# A minibinder against dTDP-4-dehydrorhamnose 3,5-epimerase

The target was dTDP-4-dehydrorhamnose 3,5-epimerase from Pseudomonadota.

Target sequence: MEVLQTPLPGLLLLRPRLIGDHRGAFMEAFNPQAFTQATGWTGQWWQDNHSWSHAGVLRGLHAQKEPSPQGKLVRVLQGEIYDVAVDCRHDSPTFGHWHGFRLSAENRLQVWLPPGFAHGFLALSAAEVSFKVSAPPDASATLAIRWNDPRLAIDWPLDGARPILSAADAAAPFWPC

Starting binder sequence: MTPFEKEIVKDLKQLAHMIVVLGEFIKNGAASENGQINGADGVIDMAELIENKIKKHIKEDGQ

A model of the two together, with the target as the first chain:
């Protein structure tokens, strides 16, 4: 498994090894021992989620706060997304900073967001996204941040277009700081 | 202050901070062109929200 560091401490980019032959290819999409060796994560996995998004759909930004913070492992099964993580850890040297990734079925990149990050993505094509979460859903602990917050200035590759949003995401609060 | 005035003061403080931060990003080149456009869209959204609250309040008092 290839592990790539990011400018945000603990936020990691992962790429499983691909084994190919005349029939196609194989990879271990998730191996718990390899994941722990790469990330140091020893927590439990609670749920795997799958989303289907049309091109131009933006989902996020979302986090789950204490007492049940979530780590997330994000990968793309079909298409391509621009995936964004925002550091919401108050004691972090990169608090309020963000980083973006192009993730696709073609590049097989996965992003590990440890607990304390907010997550969102823009579908650059019709996309199928899978993500593992480390804690049960807790509606009382939800954090949402508006996609177009000027204090984040996230470089969503929209070229001036507006994304397709749920009502909840369109009404998300701006970053409070 | 009335509850309405307290709400508008809070909103105006947030808008002012947004303008300062986005202005510094543009001045210093710290945000990409897309980041600047997306952030400016957020400033417009906040300004329109405040404008709509004020318009609604004025109509209610004028009756």
């Amino acid at each position: 498994m290839e592990v790539l560091q990011t400018p945000l401490p603990g936020l990691l980019l992962l790429r499983p090894r691909l084994i190919g032959d005349h029939r196609g290819a194989f990879m271990e999409a998730f191996n718990p021992q390899a994941f722990t060796q790469a990330t140091g994560w020893t927590g439990q996995w609670w749920q795997d989620n799958h989303s289907w998004s049309h091109a131009g759909v933006l989902r996020g930004l979302h986090a789950q706060k204490e007492p049940s913070p979530q780590g997330k492992l994000v990968r793309v099964l079909q298409g391509e997304i621009y995936d964004v993580a925002v550091d919401c850890r108050h004691d972090s040297p990169t608090f309020g900073h963000w980083h973006g990734f192009r993730l696709s079925a073609e590049n097989r990149l996965q992003v590990w967001l440890p607990p304390g990050f907010a997550h969102g993505f823009l579908a650059l094509s019709a996309a199928e996204v899978s993500f593992k979460v480390s804690a049960p859903p807790d509606a009382s602990a939800t954090l949402a941040i508006r996609w177009n917050d000027p204090r984040l200035a996230i470089d969503w590759p929209l070229d001036g277009a507006r994304p397709i949003l749920s009502a909840a995401d369109a009404a998300a609060p701006f970053w409070p700081c | 202050m009335t509850p309405f005035e307290k709400e508008i003061v809070k909103d105006l403080k947030q808008l002012a901070h947004m303008i300062v931060v986005l202005g510094e990003f543009i001045k210093n080149g710290a945000a990409s062109e897309n980041g600047q456009i997306n952030g400016a869209d957020g400033v417009i959204d906040m300004a329109e929200l405040i404008e709509n609250k004020i318009k609604k309040h004025i109509k209610e008092d004028g009756q």

All structures and outcomes described here were computed, and none was confirmed by experiment.

## The helix faces along the target's loop

The first mutant combined Met18Phe and Gly35Gln. Binder Met18, on helix 1, lay against target Pro150 and Phe174, while Gly35, on helix 2, grazed target Ala153, Ile154 and Asp155. Predicted affinity was lower than for the starting design, which remained the parent sequence. Phe18 kept the methionine's partners and Gln35 hydrogen-bonded to the backbone of target Ala153, but binder Val21 and Phe25 came away from target Arg151. The added bulk may have shifted helix 1, though neither edit could be blamed alone.

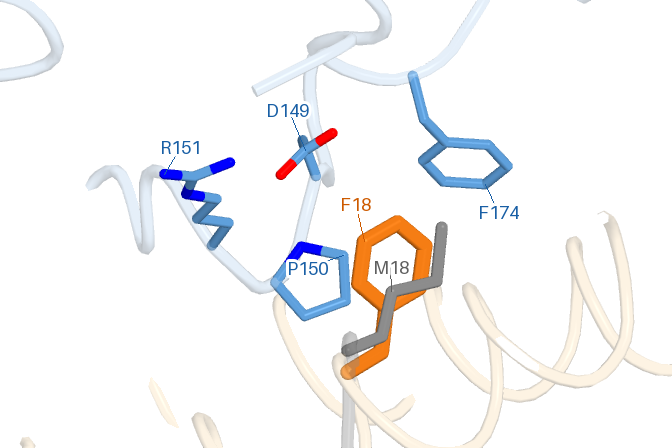
Met18Phe beside target Pro150, Arg151 and Phe174, with the old side chain in gray, the new one in orange and target residues in blue. Throughout, dashed lines are the polar contacts of just the one model drawn; only those that persist from model to model count as bonds in the text.

Gly39Gln put a side chain where helix 2 had skimmed target Asn148 and Pro150. This edit was expected to lower affinity sharply. The binder could no longer be placed reliably, perhaps because only a very small residue lets the helix lie so close to the loop.

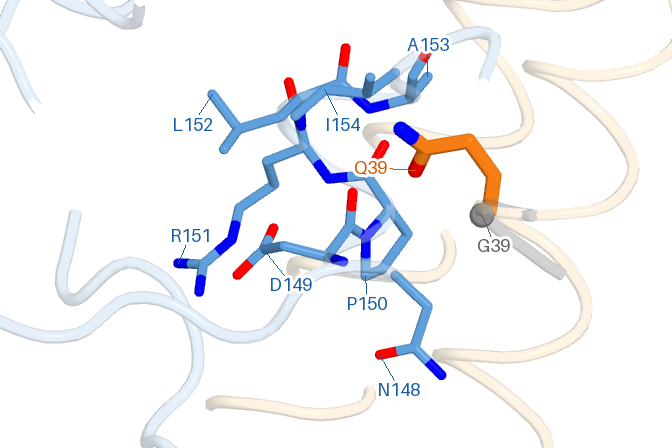
Gly39Gln laid onto the parent's pose, near target Asn148, Pro150 and Ala153.

Leu22Trp came with Asp41His. Binder Leu22 had brushed target Pro150, and Asp41 had rested on target Trp147 while forming a salt bridge with Arg162. With these edits made, recognition of the target was predicted to deteriorate. Trp22 settled against the proline, but His41 made only glancing contacts. Giving up the packing and charge pairing at position 41 with little in return may have outweighed anything the tryptophan added.

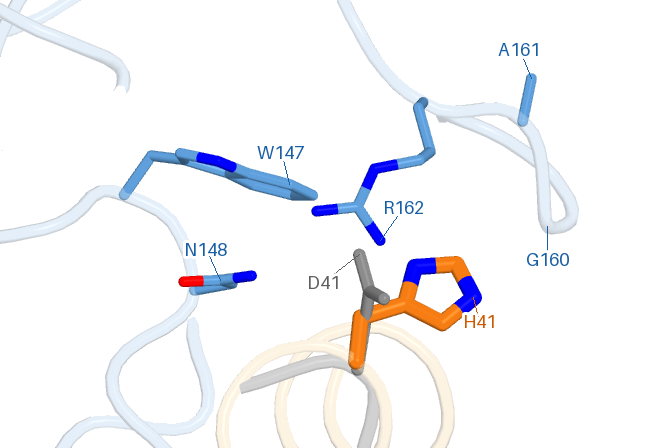
Asp41His among target Trp147, Asn148 and Arg162.

## Helix 2 from Asn34 to Leu49

Asp45Phe replaced a binder carboxylate that formed salt bridges with target Arg146 and Arg162 and a hydrogen bond with Asn148. Assessed against the target, the mutant showed a large computed loss in affinity. No dependable binding geometry emerged. A phenyl ring offers neither the charge nor the hydrogen-bond acceptors that this basic patch seemed to need.

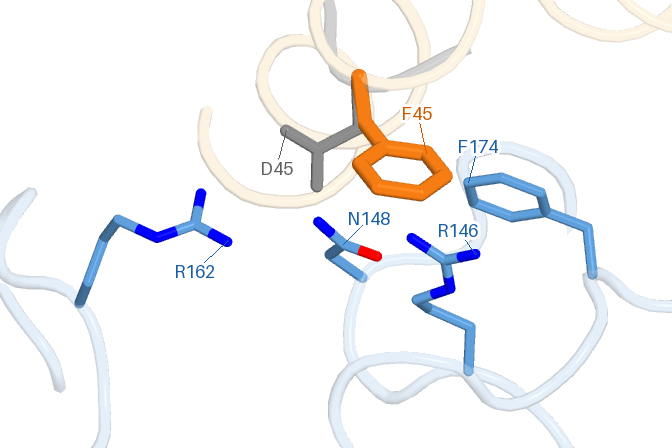
Asp45Phe superimposed on the parent's pose, with target Arg146, Asn148 and Arg162.

Next came Gly42Leu, at a binder glycine in light contact with target Asn148, Pro150 and Phe174. The resulting protein was predicted to be a far looser binder than the parent sequence. Its position on the target was uncertain. Gly42 sits about a helical turn from Gly39, and a leucine there plausibly propped that flat face away from the loop.

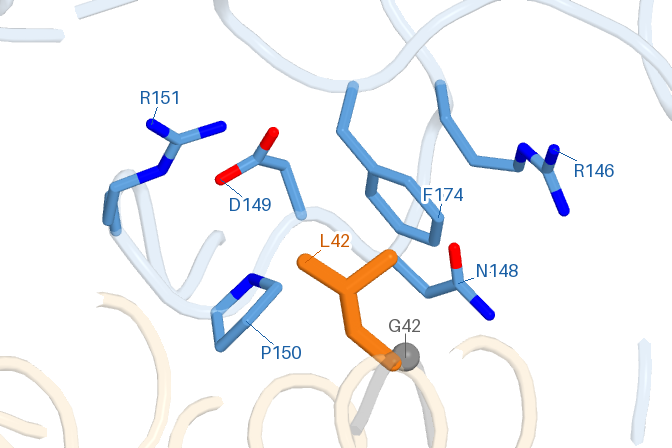
Gly42Leu laid onto the parent's pose, facing target Asn148, Pro150 and Phe174.

Gly35Ile and Gly39Met together changed the binder glycines that bordered target Ala153 to Asp155 and target Asn148 and Pro150, respectively. Going by the prediction, this mutant probably bound much worse. It had no trustworthy pose to inspect, but crowding would again fit, particularly as glutamine alone at position 39 had fared similarly.

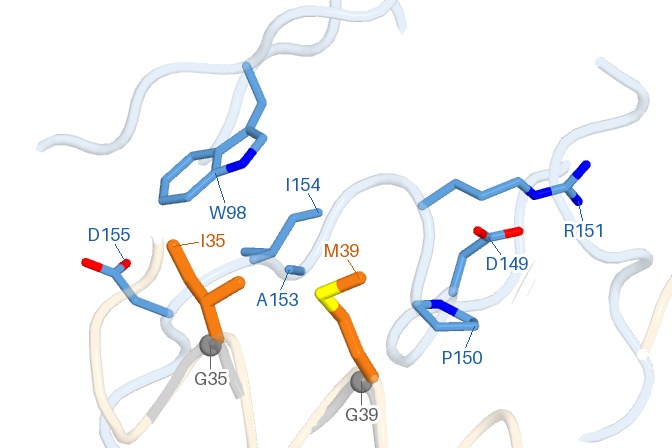
Gly35Ile and Gly39Met overlaid on the parent's pose, alongside target Pro150, Ala153, Ile154 and Asp155.

Leu49Ile altered a residue farther along helix 2 that had no consistent contact with the target. Predicted affinity was higher than for the parent sequence, and the edit was carried forward. Ile49 just reached target Arg146 and Phe174, and the distant binder Asn34 gained a hydrogen bond to target Asp159. These small changes did not clearly explain the gain.

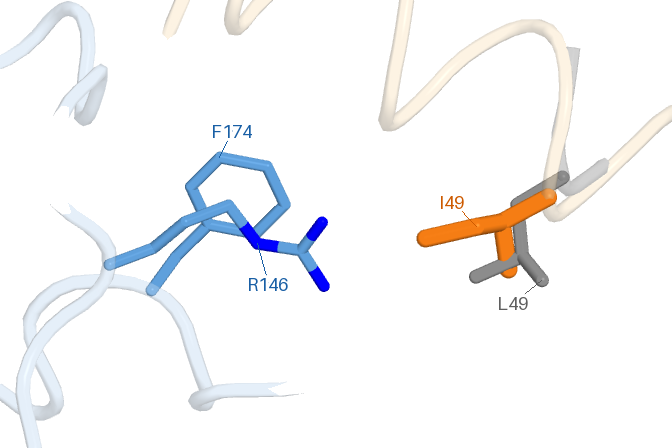
Leu49Ile near target Arg146 and Phe174.

Ile37Asp was paired with Asn38Gly. Binder Ile37 only grazed target Gly160, whereas Asn38 nestled against target Trp147 and Trp156 and hydrogen-bonded to the backbone of Ile154 and Trp156. The pair was expected to reduce affinity greatly. No reliable complex was obtained. Losing an amide that satisfied the loop's exposed backbone was a likely cause, although glycine could also have loosened the helix, and the new aspartate may have contributed.

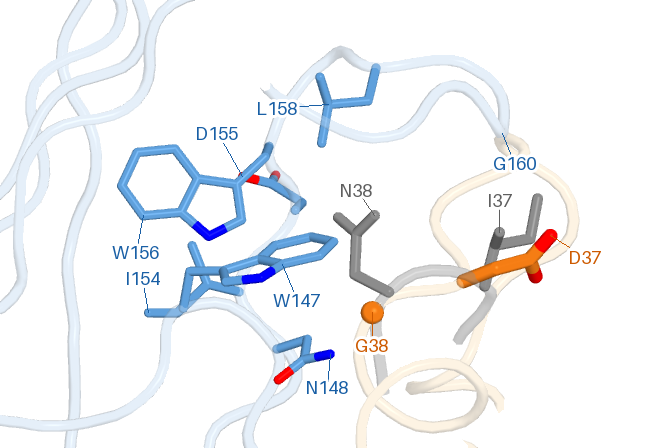
Asn38Gly and Ile37Asp laid onto the parent's pose, with target Trp147, Ile154, Trp156 and Gly160.

## Binder residues facing target Arg151 to Arg162

Met18Ile and Asn34Asp changed both helices at once. Binder Met18 covered target Pro150 and Phe174, while Asn34 lay against target Asp155 and Trp156 and hydrogen-bonded to Asp159. Were these edits made, the prediction ran, recognition would deteriorate severely. The new contacts could not be assigned with confidence. A carboxylate between the target's aspartates would probably be repelled, though the branched isoleucine might also have fitted poorly.

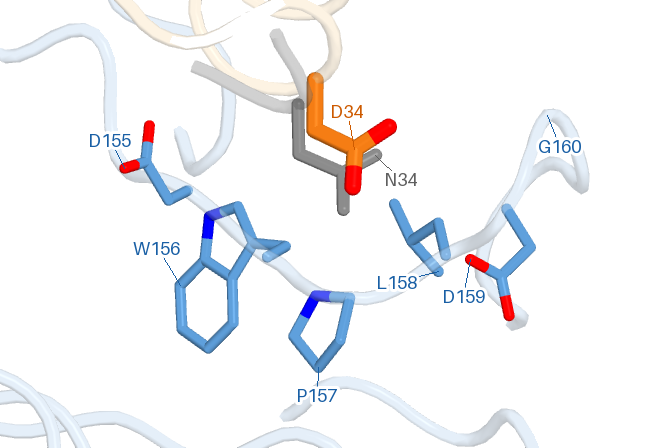
Asn34Asp beside target Asp155, Trp156 and Asp159.

Gln14Glu was combined with Asp41Leu. Binder Gln14 made passing contact with target Phe174 and Trp175, and Asp41 still engaged target Trp147 and Arg162. Evaluated against the target, this mutant gave a predicted gain in affinity and became the parent sequence. Glu14 formed a salt bridge with target Arg151, which now lay against binder Met18 and largely left His17. Leu41 leaned on target Arg162, and binder Asp45 added packing against target Arg146. Leucine may have repaid the lost salt bridge by covering the arginine's aliphatic stem, but this mutant alone could not separate the edits.

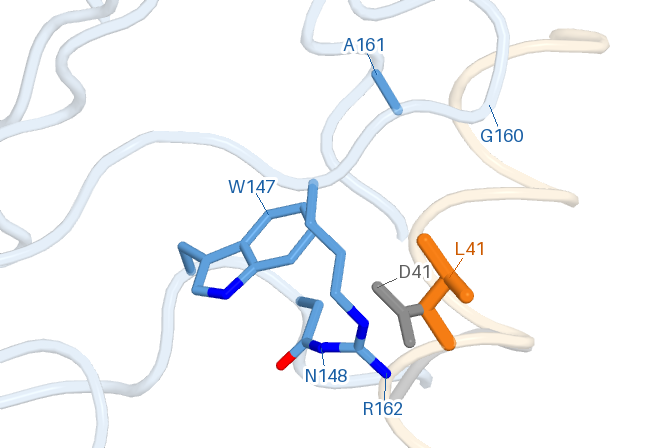
Asp41Leu with target Trp147, Gly160 and Arg162.

The next pair was Asn38Pro and Leu41Met. Binder Asn38 held the target's backbone beside Trp147 and Trp156, and Leu41 rested on target Arg162. The product was modelled as a much looser binder than the parent sequence. It found no convincing placement. Proline removes the side-chain hydrogen bonds and tends to distort a helix, making it the likelier culprit, although the methionine was never tested alone.

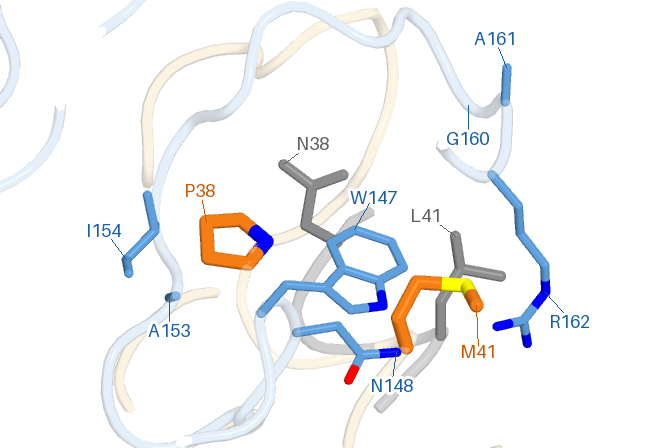
Asn38Pro and Leu41Met superimposed on the parent's pose, near target Trp147, Ile154 and Arg162.

Asn34Phe exchanged the binder amide that lay on target Asp155 and Trp156 and bonded to the backbone of Asp159. This mutant probably bound far worse, according to the computation. The ring met target Asp155, Pro157 and Asp159, but the backbone hydrogen bond and the tryptophan contact were gone, as was the packing of binder Asp45 on target Arg146. The position appeared to need a hydrogen-bond donor, which neither phenylalanine nor the earlier aspartate supplied.

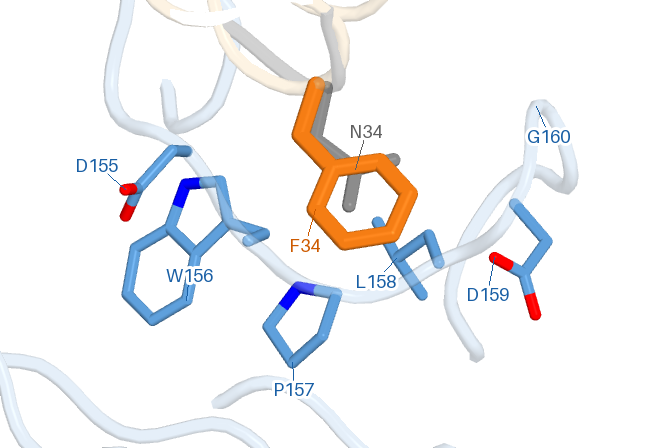
Asn34Phe against target Asp155, Trp156, Pro157 and Asp159.

His17Asn and Phe25Lys both lay on helix 1. Binder His17 by now only brushed target Arg151, and Phe25 sat against target Arg151 and Ala153. Relative to the parent sequence, predicted affinity was higher, so both edits were kept. Asn17 hydrogen-bonded to the arginine, while Lys25 stayed against it and gave up the packing on the alanine. The new hydrogen bond could explain the gain, as could a polar residue suiting the interface edge better than an aromatic one; neither was isolated.

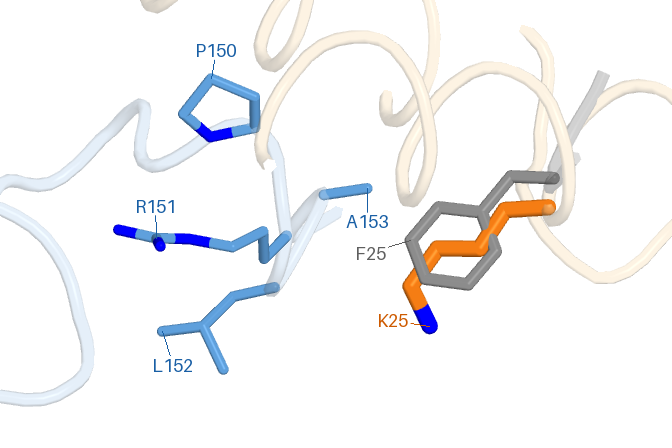
Phe25Lys next to target Arg151 and Ala153.

## Around target Phe174, Trp156 and the arginines

Met46Val shortened a helix 2 side chain that rested on target Phe174. The edit was expected to leave affinity essentially intact, and it was not adopted. Val46 still reached the ring, suggesting that a smaller hydrophobic residue sufficed. Neighbouring binder Asp45 lost its packing and salt bridge with target Arg146, so that particular pairing may have been dispensable.

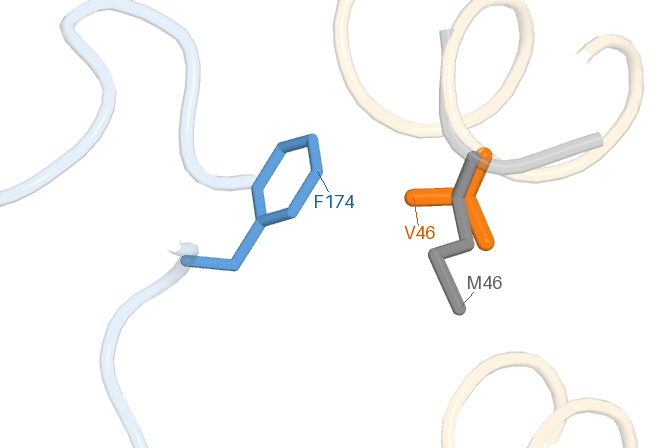
Met46Val beside target Phe174.

Gly35Met accompanied Asn38His. Binder Gly35 skirted target Ala153 to Asp155, and Asn38 bonded to the backbone of target Ile154 and Trp156. With both edits in place, recognition was predicted to deteriorate markedly. Met35 lay on target Ala153 and Asp155, and His38 on target Trp147, Trp156 and Leu158, but the backbone hydrogen bonds from position 38 vanished, and binder Asn34 and Leu41 lost packing. The extra surface contact apparently could not replace the asparagine's precise geometry, though bulk at position 35 may have shared the blame.

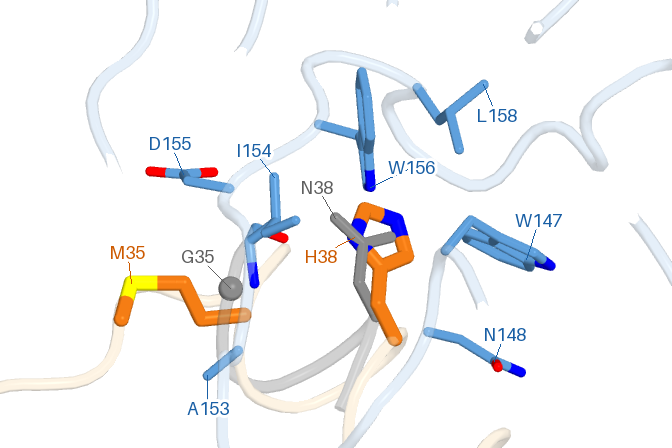
Asn38His and Gly35Met among target Trp147, Ala153, Asp155, Trp156 and Leu158.

Glu14Gln restored the original residue where binder Glu14 formed a salt bridge with target Arg151. Set against the parent sequence, the mutant showed no appreciable change in computed affinity, and Glu14 stayed. Gln14 made only faint contact with target Arg151, Phe174 and Trp175. The bridge therefore seemed to be worth little, which pointed to Asp41Leu as the source of the earlier gain, with the caveat that binder Asn17 had since arrived to engage the same arginine.

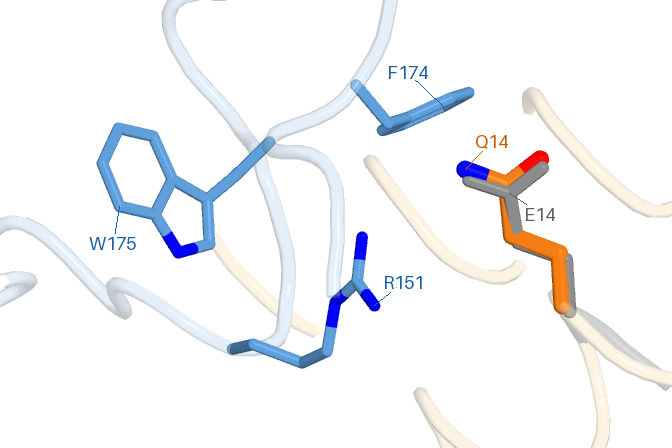
Glu14Gln near target Arg151, Phe174 and Trp175.

Ile37Met was tried with Asp45Leu. Binder Ile37 just reached target Gly160, while Asp45 paired with target Arg146 and Arg162 and hydrogen-bonded to Asn148. The resulting binder was predicted to be far looser than the parent sequence. Met37 settled on the glycine and Leu45 on target Arg146 and Phe174, but the aspartate's polar network disappeared and binder Leu41 slipped off target Arg162. As with phenylalanine at position 45, a hydrophobic side chain seemed a poor substitute for the carboxylate.

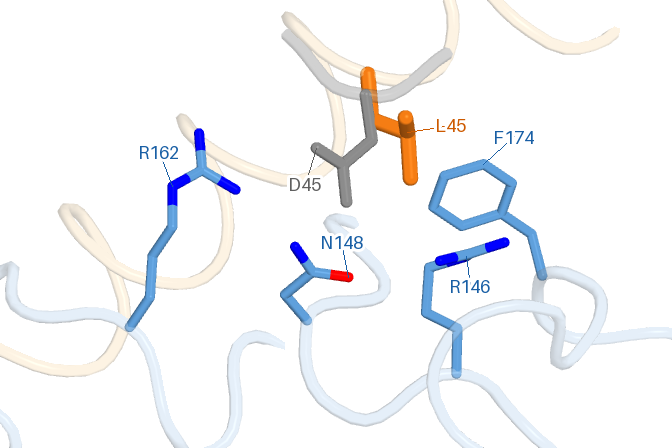
Asp45Leu with target Arg146, Asn148, Arg162 and Phe174.

## The interface as a whole

The best design carried Gln14Glu, His17Asn, Phe25Lys, Asp41Leu and Leu49Ile. It was predicted to bind far better than the starting design, and its interface was modelled with confidence.

Final binder sequence: MTPFEKEIVKDLKELANMIVVLGEKIKNGAASENGQINGALGVIDMAEIIENKIKKHIKEDGQ

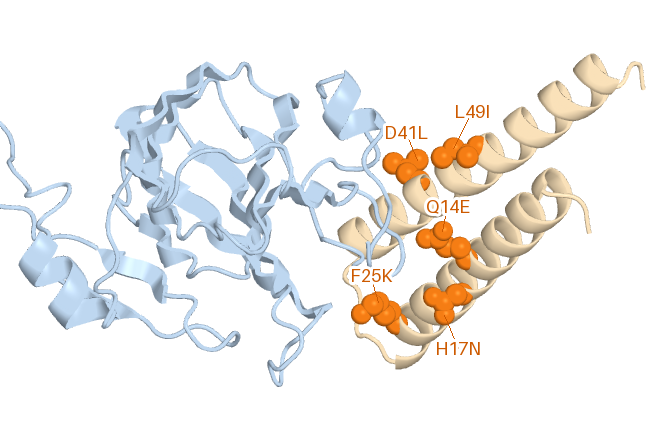
The final complex, with the target in pale blue, the binder in pale orange and the side chains that differ from the start as orange spheres.

The predictions favored a binder whose helix 2 lay close along the target's loop and held it through short polar side chains. Binder Asn34 and Asn38 supplied amides for the loop's backbone, and Asp45 supplied a carboxylate for target Arg146, Asn148 and Arg162.

Around these, the favored design placed moderate hydrophobic side chains: binder Met18, Leu22 and Val43 on target Pro150, methionine or valine at position 46 on target Phe174, Leu41 on target Arg162, and Ile49 at the rim. Helix 1 surrounded target Arg151 with a hydrogen bond from Asn17 and packing from Met18, Val21 and Lys25, while the salt bridge from Glu14 appeared optional.

The predictions argued against enlarging binder Gly39 or Gly42, and possibly Gly35, which was only changed alongside other residues. They also disfavored every mutant that gave up Asn34, Asn38 or Asp45, even when the replacement found new surface to lie against.